The target is the medium/long-chain acyl-CoA thioesterase YigI from Bacillales.

Target sequence: MIDAKLLDVRKKFEDSPYFQFLGIEILSFEEGNVETKLQVKEDFMNTNGTLHGGVHASMIDFVMGMTIVSKTKIKCNTMNLNIHYIKPVLTGDIFAKGFIVHEGYKTIVVEGILYDKEGELIAKGSGTFKLMRGK

Starting nanobody binder, numbered sequentially: EVQLVESGGGLVQPGGSLRLSCAASGFTFSNYLMSWVRQAPGKGLEWIGRILSEYVIVYNPSLKSLVTISRDNSKNTLYLQMNSLRAEDTATYYCATANLLLSPSGMQYWGQGTTVTVSS

Predicted complex (target, then binder):
């Protein structure tokens, strides 16, 4: 049976203008289990000809938030995001996956990784998100 | 505790096909990188491939045309499909795993193995 609330949450992310601008594709969207893909575009390059670090951050932030909302069904806001950049990206597809570390009442600690098609780590992130409960 | 149990091994004729399974327990399966490794009698370990997700799968180039790795997160099971088997594919086949967050380059946990014999 398809979970209608999961489908609604997924659609809200897909309808986001920034999500669409980046061209993020959702590969898997299950409770607590989200994987995404982004095709690297020329418009995303920094002055050195590698993928701009802001794109890494955007992908990680999205996958973390999506992972949280996929499980809690509660909207959230990023409180902090820490990213370690491991290797540059020149071309090709990049993938992101999120992992809930601790689920509190008001806040959630989450981690995420970016990796290439070969499964090699591109970046690793951690963050804390605030759950937007109630009225 | 992490546990991995391989199954599906046995005797198969040259040119045949075989599907191995690895049942996993004791962890959140979707958070783990899964690998297949084999060891022929009297030989060292040979990496077959690894799977992060159904979208990110990496194979040993020498085996790529002979094998397919898949996983079913709903059943906590890893699979290895082997086709066009030859006598040289006779080996003990192991599944192995590592937490994606902790050790992407090393295998932390291993199964006991399942033996495949390719013989006429």
């Amino acid at each position: 049976m398809i979970d209608a609330k999961l489908l609604d949450v997924r659609k809200k992310f897909e309808d986001s203008p920034y999500f669409q601008f980046l061209g993020i594709e959702i590969l898997s969207f299950e409770e607590g289990n989200v994987e995404t893909k982004l095709q690297v575009k020329e418009d995303f390059m920094n002055t050195n000809g590698t993928l701009h670090g802001g794109v890494h951050a955007s992908m990680i932030d999205f996958v973390m938030g999506m992972t949280i909302v996929s499980k809690t069904k509660i909207k959230c806001n990023t409180m902090n995001l820490n990213i370690h950049y491991i290797k540059p990206v020149l071309t090709g597809d990049i993938f992101a996956k999120g992992f809930i570390v601790h689920e509190g009442y008001k806040t959630i600690v989450v981690e995420g990784i970016l990796y290439d098609k070969e499964g090699e780590l591109i970046a690793k992130g951690s963050g804390t998100f605030k759950l937007m409960r109630g009225k | 505790e992490v546990q991995l149990v391989e199954s599906g091994g046995g005797l198969v004729q040259p040119g045949g096909s075989l599907r191995l399974s690895c049942a996993a327990s004791g962890f959140t399966f979707s958070n783990y990188l899964m690998s297949w490794v084999r060891q022929a009698p009297g030989k060292g370990l040979e990496w077959i491939g690894r799977i992060l997700s159904e979208y990110v799968i990496v194979y040993n180039p020498s085996l790529k045309s002979l094998v397919t790795i898949s996983r079913d997160n709903s059943k906590n099971t890893l699979y290895l499909q082997m086709n066009s088997l030859r006598a040289e594919d006779t080996a003990t086949y192991y599944c192995a795993t590592a937490n994606l967050l902790l050790s992407p380059s090393g295998m932390q946990y291993w199964g006991q193995g399942t033996t495949v014999t390719v013989s006429s």

All complexes here are computed models, and all binding outcomes are predictions rather than measurements.

## Trial 1

Would I regret ordering p.Leu100Val, in the binder's CDR3?

Result: Probably; predicted binding is worse than for the starting design, which remains the template (the best design so far). Leucine touches target Lys97, Phe99 and Ile113, while the shorter valine misses Lys97. Binder Leu52 and Val56 also lose contacts.

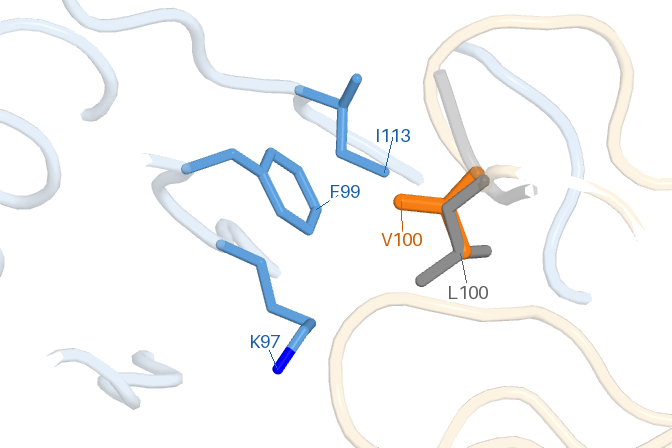
p.Leu100Val with target Lys97, Phe99 and Ile113; the old side chain is gray, the new one orange and the target blue. Dashes in these pictures mark polar contacts in a single prediction; the discussion ignores those that don't recur across predictions.

## Trial 2

Does p.Ser30Asn, in CDR1, leave binding unchanged?

Result: Yes, predicted binding is about the same, so the template stays. Both small polar side chains only graze target Asn33 and Lys97.

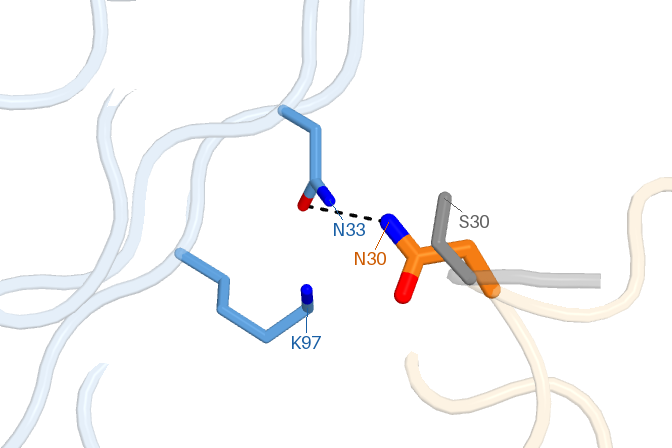
p.Ser30Asn with target Asn33 and Lys97.

## Trial 3

Could p.Asn31Tyr, in CDR1, boost affinity?

Result: No, it is expected to stay level, and asparagine remains. Either residue rests against target Phe99, so the aromatic ring seems to add little.

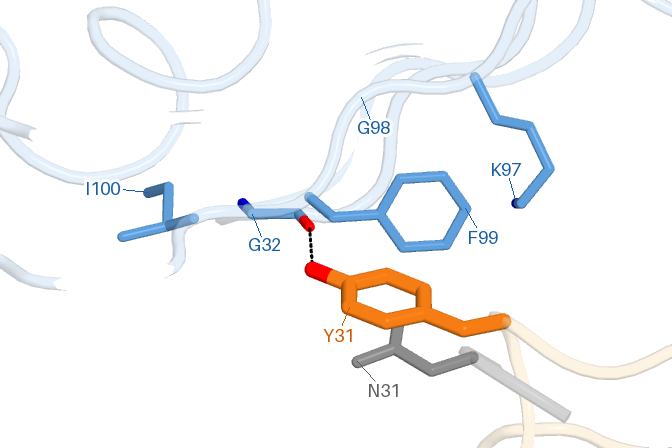
p.Asn31Tyr with target Phe99 and nearby residues.

## Trial 4

Is p.Leu52Thr, in CDR2, a mutation I'd regret?

Result: Probably; predicted binding is far worse. Leucine lies against target Tyr115 and Gly119, whereas the variant cannot be placed reliably on the target. The smaller, more polar threonine may be unable to supply that nonpolar packing.

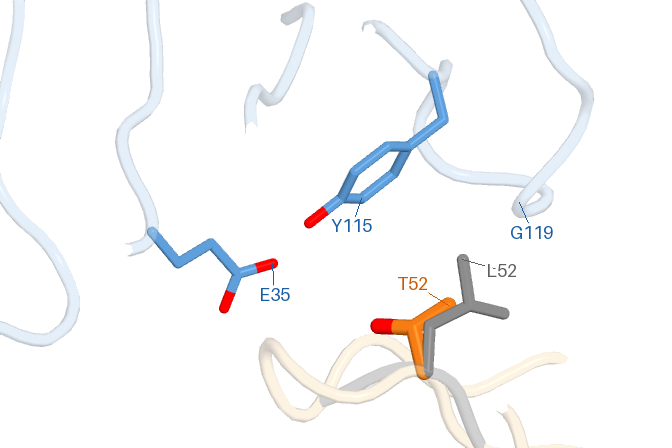
p.Leu52Thr laid onto the template's pose, with target Glu35, Tyr115 and Gly119.

## Trial 5

Does binding stay the same with p.Arg50Lys, in CDR2?

Result: No, predicted binding goes up, and this becomes the template. Lysine keeps the positive charge and the salt bridge to target Glu120, but gives up arginine's hydrogen bond to the target's Glu118 backbone. These contacts do not explain the gain.

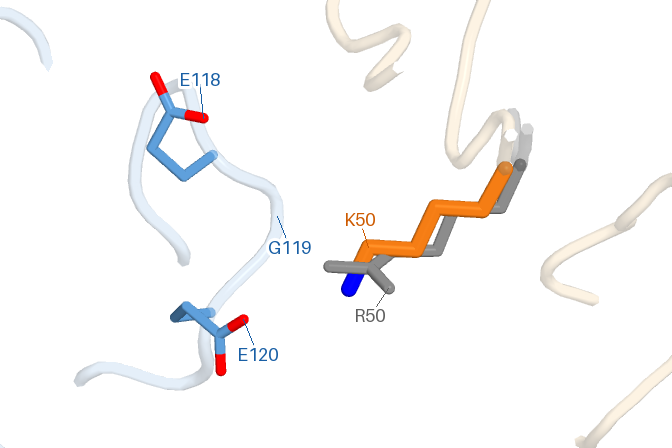
p.Arg50Lys with target Glu118, Gly119 and Glu120.

## Trial 6

Could p.Ser30Asn strengthen binding on this template?

Result: No, modeled binding stays level, and serine remains. Asparagine now settles against target Asn33, which serine only brushes, with no evident benefit.

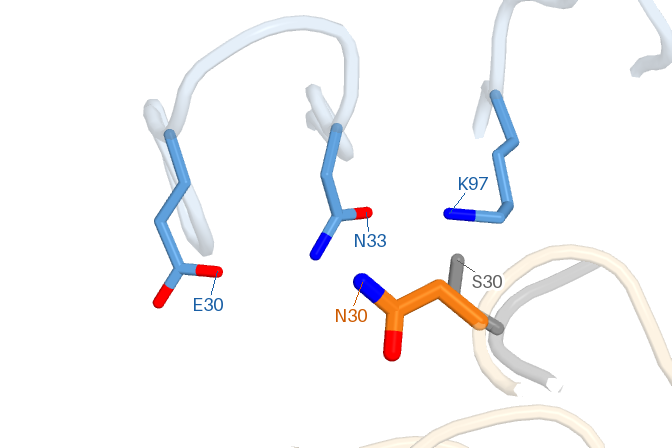
p.Ser30Asn with target Glu30, Asn33 and Lys97.

## Trial 7

Would I regret ordering p.Gln108Glu, in CDR3?

Result: Not really; predicted binding is essentially unchanged, and the template stays. The mutation adds a negative charge, but neither residue makes lasting contact with the target.

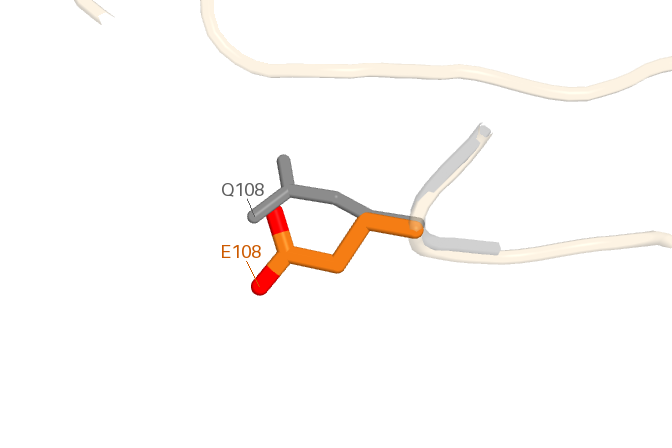
p.Gln108Glu, with no target residue close enough to draw.

## Trial 8

Does p.Leu52Tyr/p.Leu101Trp, spanning CDR2 and CDR3, leave binding unchanged?

Result: No, predicted binding falls sharply. Tryptophan keeps leucine's contacts with target Phe99 and Glu111 and its backbone hydrogen bond to Lys124, and adds packing against Gly112, Ile113 and Lys124. However, binder residue 52 loses target Tyr115, and binder Lys50 loses its salt bridge. Tyrosine may fit poorly, though the two mutations' effects cannot be separated.

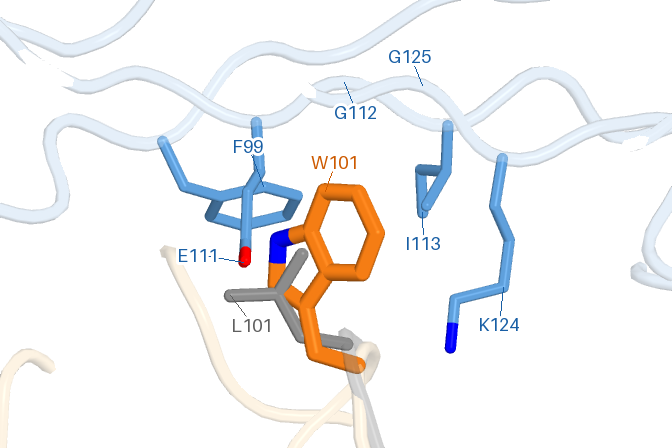
p.Leu101Trp with target Phe99, Glu111, Gly112, Ile113 and Lys124.

## Trial 9

Could p.Leu101Phe/p.Pro104Leu, both in CDR3, boost affinity?

Result: Yes, a large gain is predicted, and both enter the template. Phenylalanine keeps leucine's interactions and adds packing against target Gly112, Ile113 and Lys124. Binder Leu104 reaches target Tyr115 and Leu121, where proline had no stable contact. Broader hydrophobic coverage plausibly outweighs two losses: binder Lys50's salt bridge and binder Leu100's contact with target Ile113. Neither mutation can be credited alone.

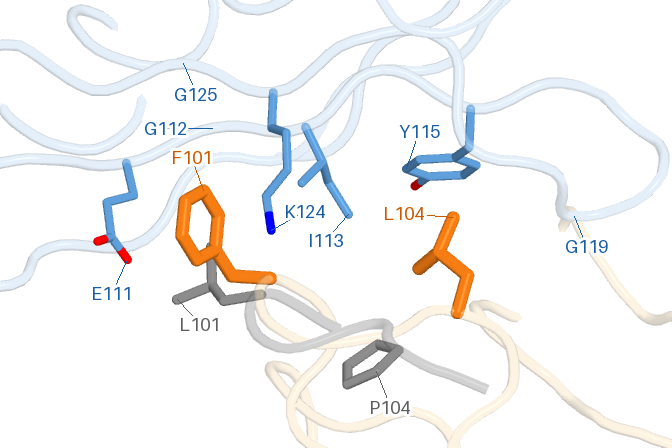
p.Leu101Phe/p.Pro104Leu with target residues including Gly112, Ile113, Tyr115 and Lys124.

## Trial 10

Is p.Leu52Trp/p.Leu102Gly, in CDR2 and CDR3, an order I'd regret?

Result: Probably; computed binding is far worse. Tryptophan adds contacts with target Lys97 and Ile113 and a hydrogen bond to the Gly119 backbone, while glycine loses a faint touch on target Lys124. Binder Lys50 regains its salt bridge, but binder Leu100 and Phe101 shed contacts. The bulky ring may displace CDR3, or glycine may loosen it.

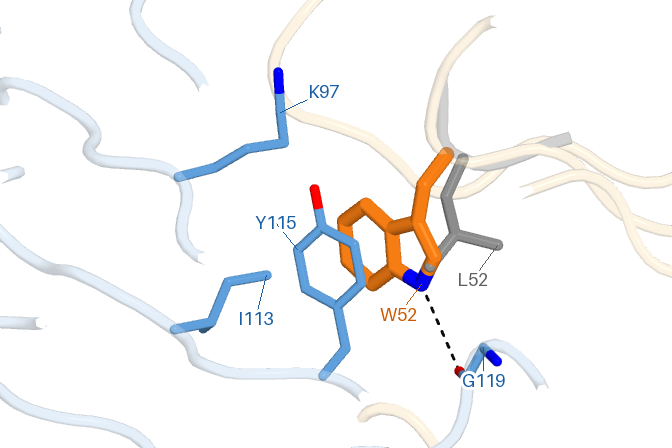
p.Leu52Trp with target Lys97, Ile113, Tyr115 and Gly119.

## Trial 11

Does binding hold steady with p.Lys50Tyr, in CDR2?

Result: No, predicted binding drops steeply. In this template, lysine hydrogen-bonds to the backbone of target Gly119; tyrosine bonds to that of Glu118 instead. Removing a positive charge beside this acidic target loop may account for the loss.

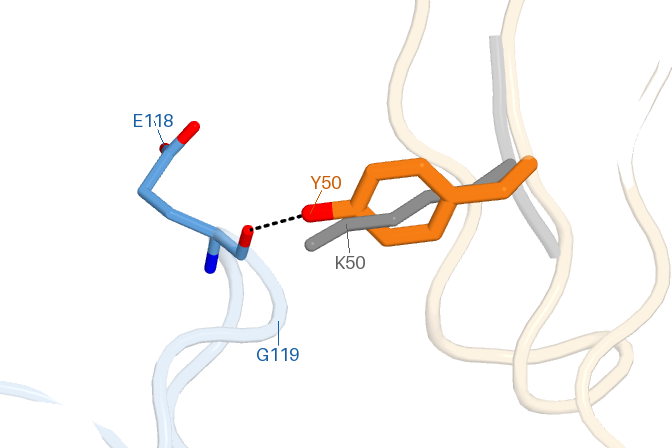
p.Lys50Tyr with target Glu118 and Gly119.

## Trial 12

Could p.Val58Gln, in CDR2, tighten binding?

Result: No, much weaker binding is predicted. Both residues touch target Glu118, but the longer, polar glutamine seems to shift the interface. Although binder Lys50 recovers its salt bridge, binder Tyr55 loses its hydrogen bond to the target's Leu27 backbone, and binder Leu52 and Phe101 lose target Gly119 and Gly112, respectively.

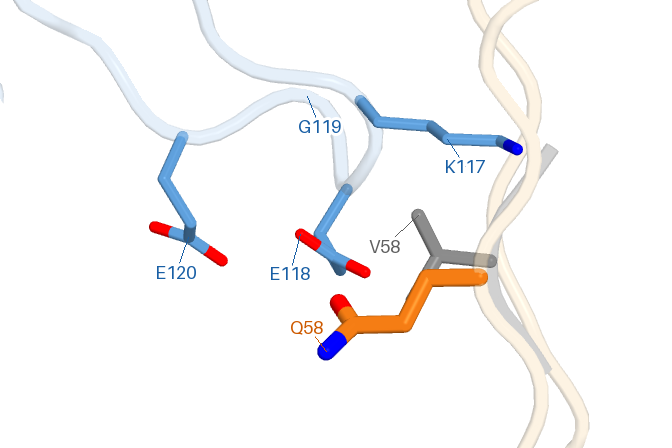
p.Val58Gln with target Lys117 through Glu120.

## Trial 13

Would I regret ordering p.Val56Ile/p.Phe101Pro, in CDR2 and CDR3?

Result: Probably; predicted binding gets worse. Isoleucine preserves valine's contacts with target Phe95, Tyr115 and Lys117. Proline retains only target Phe99 and loses the backbone hydrogen bond to Lys124, while neighboring binder contacts rearrange. With its rigid ring and lack of an amide hydrogen, proline is the likelier cause, though it is not tested alone.

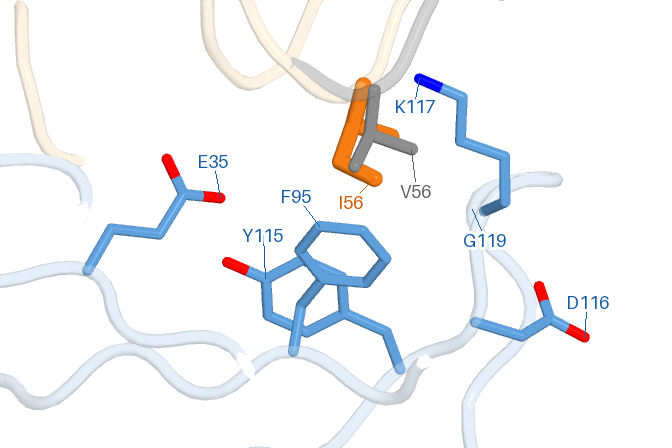
p.Val56Ile with target residues including Phe95, Tyr115 and Lys117.

## Trial 14

Does p.Val56Met leave binding unchanged?

Result: No, modeled binding is far weaker. Methionine keeps target Tyr115 and gains Gly119, but loses Phe95 and Lys117. Binder Leu52, Leu100 and Phe101 each lose a contact too, even as others form. A compact, branched side chain appears to fit here better than a long, flexible one.

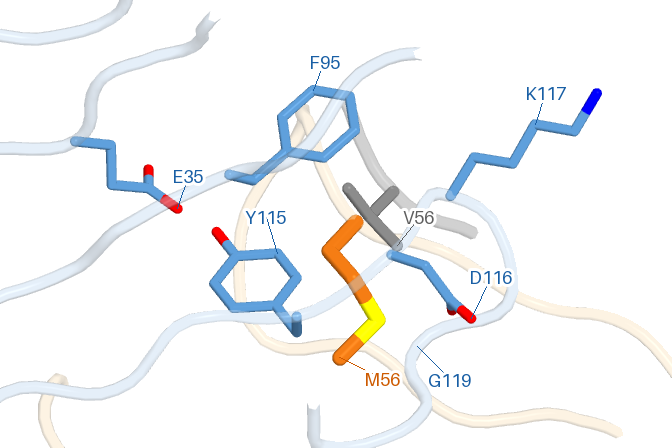
p.Val56Met with target residues including Phe95, Tyr115, Lys117 and Gly119.

## Trial 15

Could p.Gln108Glu boost affinity on the current template?

Result: Yes, predicted binding improves, and glutamate joins the template. Neither residue has a stable target partner, so contacts do not explain the gain. The same mutation is neutral in trial 7, suggesting that its effect depends on the surrounding CDR3 sequence.

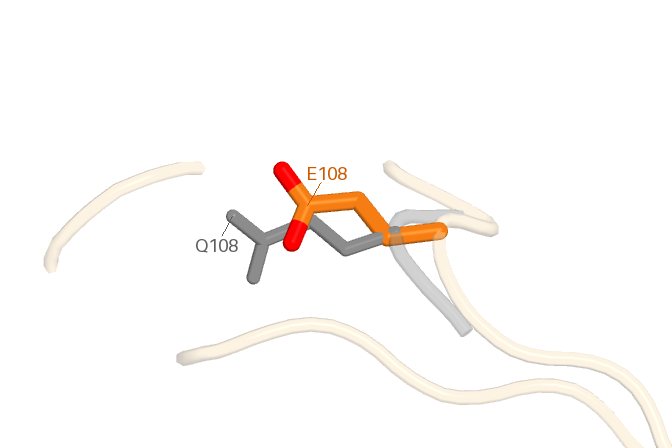
p.Gln108Glu, with no target residue within drawing distance.

## Trial 16

Is p.Ser30Trp, in CDR1, a mutation I'd regret?

Result: Not really; predicted binding is about the same, and serine stays. Tryptophan adds contact with target Asn33, while both residues hydrogen-bond to target Lys97 through their own backbone. That may be why the side chain matters so little.

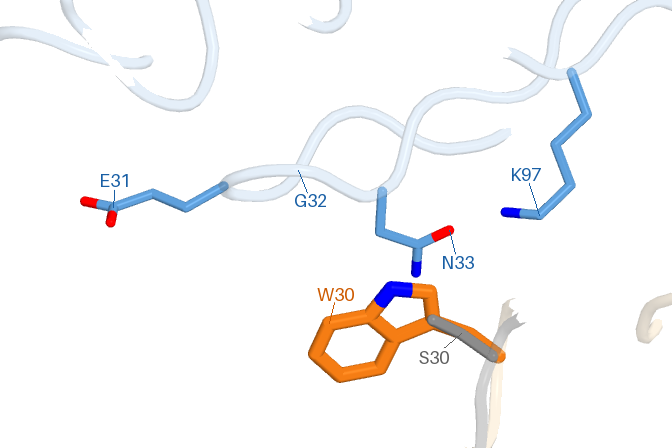
p.Ser30Trp with target Glu31, Gly32, Asn33 and Lys97.

## Trial 17

Does binding stay the same with p.Leu52Tyr/p.Leu104Lys, in CDR2 and CDR3?

Result: No, predicted binding falls greatly, and no reliable bound arrangement emerges. In the template, both leucines touch target Tyr115, and binder Leu104 also meets target Glu120 and Leu121. A larger ring or a new charge could disrupt this shared packing, despite the nearby glutamate.

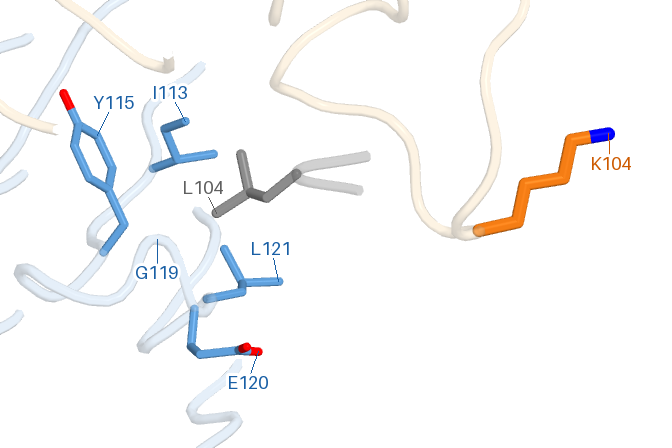
p.Leu104Lys laid onto the template's pose, with target residues including Tyr115, Glu120 and Leu121.

## Trial 18

Could p.Leu100Trp, in CDR3, strengthen binding?

Result: No, it is expected to weaken binding greatly. Tryptophan keeps target Lys97 and Phe99 and adds Ile113 and Tyr115. Yet binder Ser30 and Lys50 lose their hydrogen bonds, and binder Phe101 loses target Phe99, suggesting that the ring makes room at their expense.

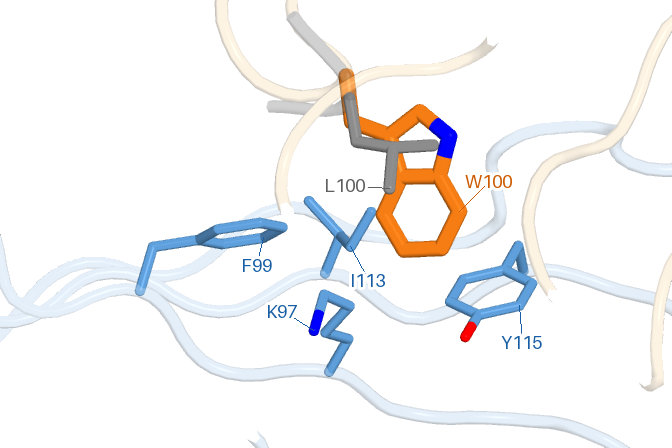
p.Leu100Trp with target Lys97, Phe99, Ile113 and Tyr115.

## The final design

The best design carries p.Arg50Lys/p.Leu101Phe/p.Pro104Leu/p.Gln108Glu. It has a confidently modeled interface and is predicted to bind far better than the start.

Final sequence: EVQLVESGGGLVQPGGSLRLSCAASGFTFSNYLMSWVRQAPGKGLEWIGKILSEYVIVYNPSLKSLVTISRDNSKNTLYLQMNSLRAEDTATYYCATANLFLSLSGMEYWGQGTTVTVSS

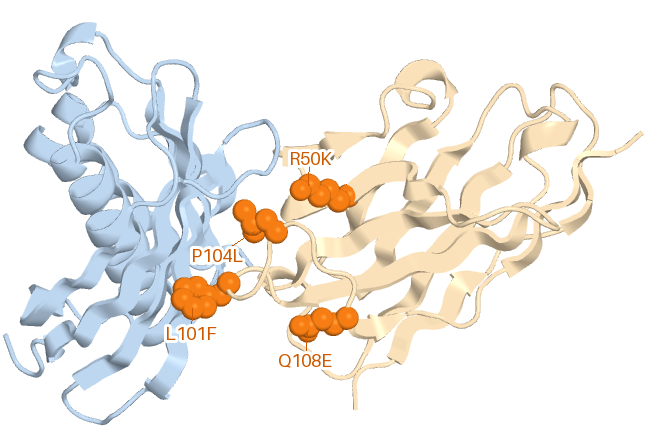
The final complex, with the target pale blue, the binder pale orange and the side chains that differ from the start as orange spheres.

The predictions favor well-fitted hydrophobic side chains across the target strands bearing Phe95, Phe99, Ile113 and Tyr115. In the binder, that means leucine at 52 and 100, a compact valine at 56, and the Phe101/Leu104 pair, with the backbone hydrogen bond from 101 preserved. Beside the target's acidic Glu118 to Glu120 loop, they favor binder Lys50 and Val58, though a salt bridge is not required. Binder Ser53 and Tyr55, never varied, supply hydrogen bonds to target Glu35 and Leu27, respectively.

Binder positions 30 and 31 tolerate the replacements tried without benefit, and Glu108 helps predicted binding only in the later CDR3 context. The models argue against shrinking or enlarging binder Leu100, replacing Leu52, and placing tyrosine at 50, methionine at 56 or glutamine at 58. They also caution against bulky side chains whose new contacts cost existing ones elsewhere.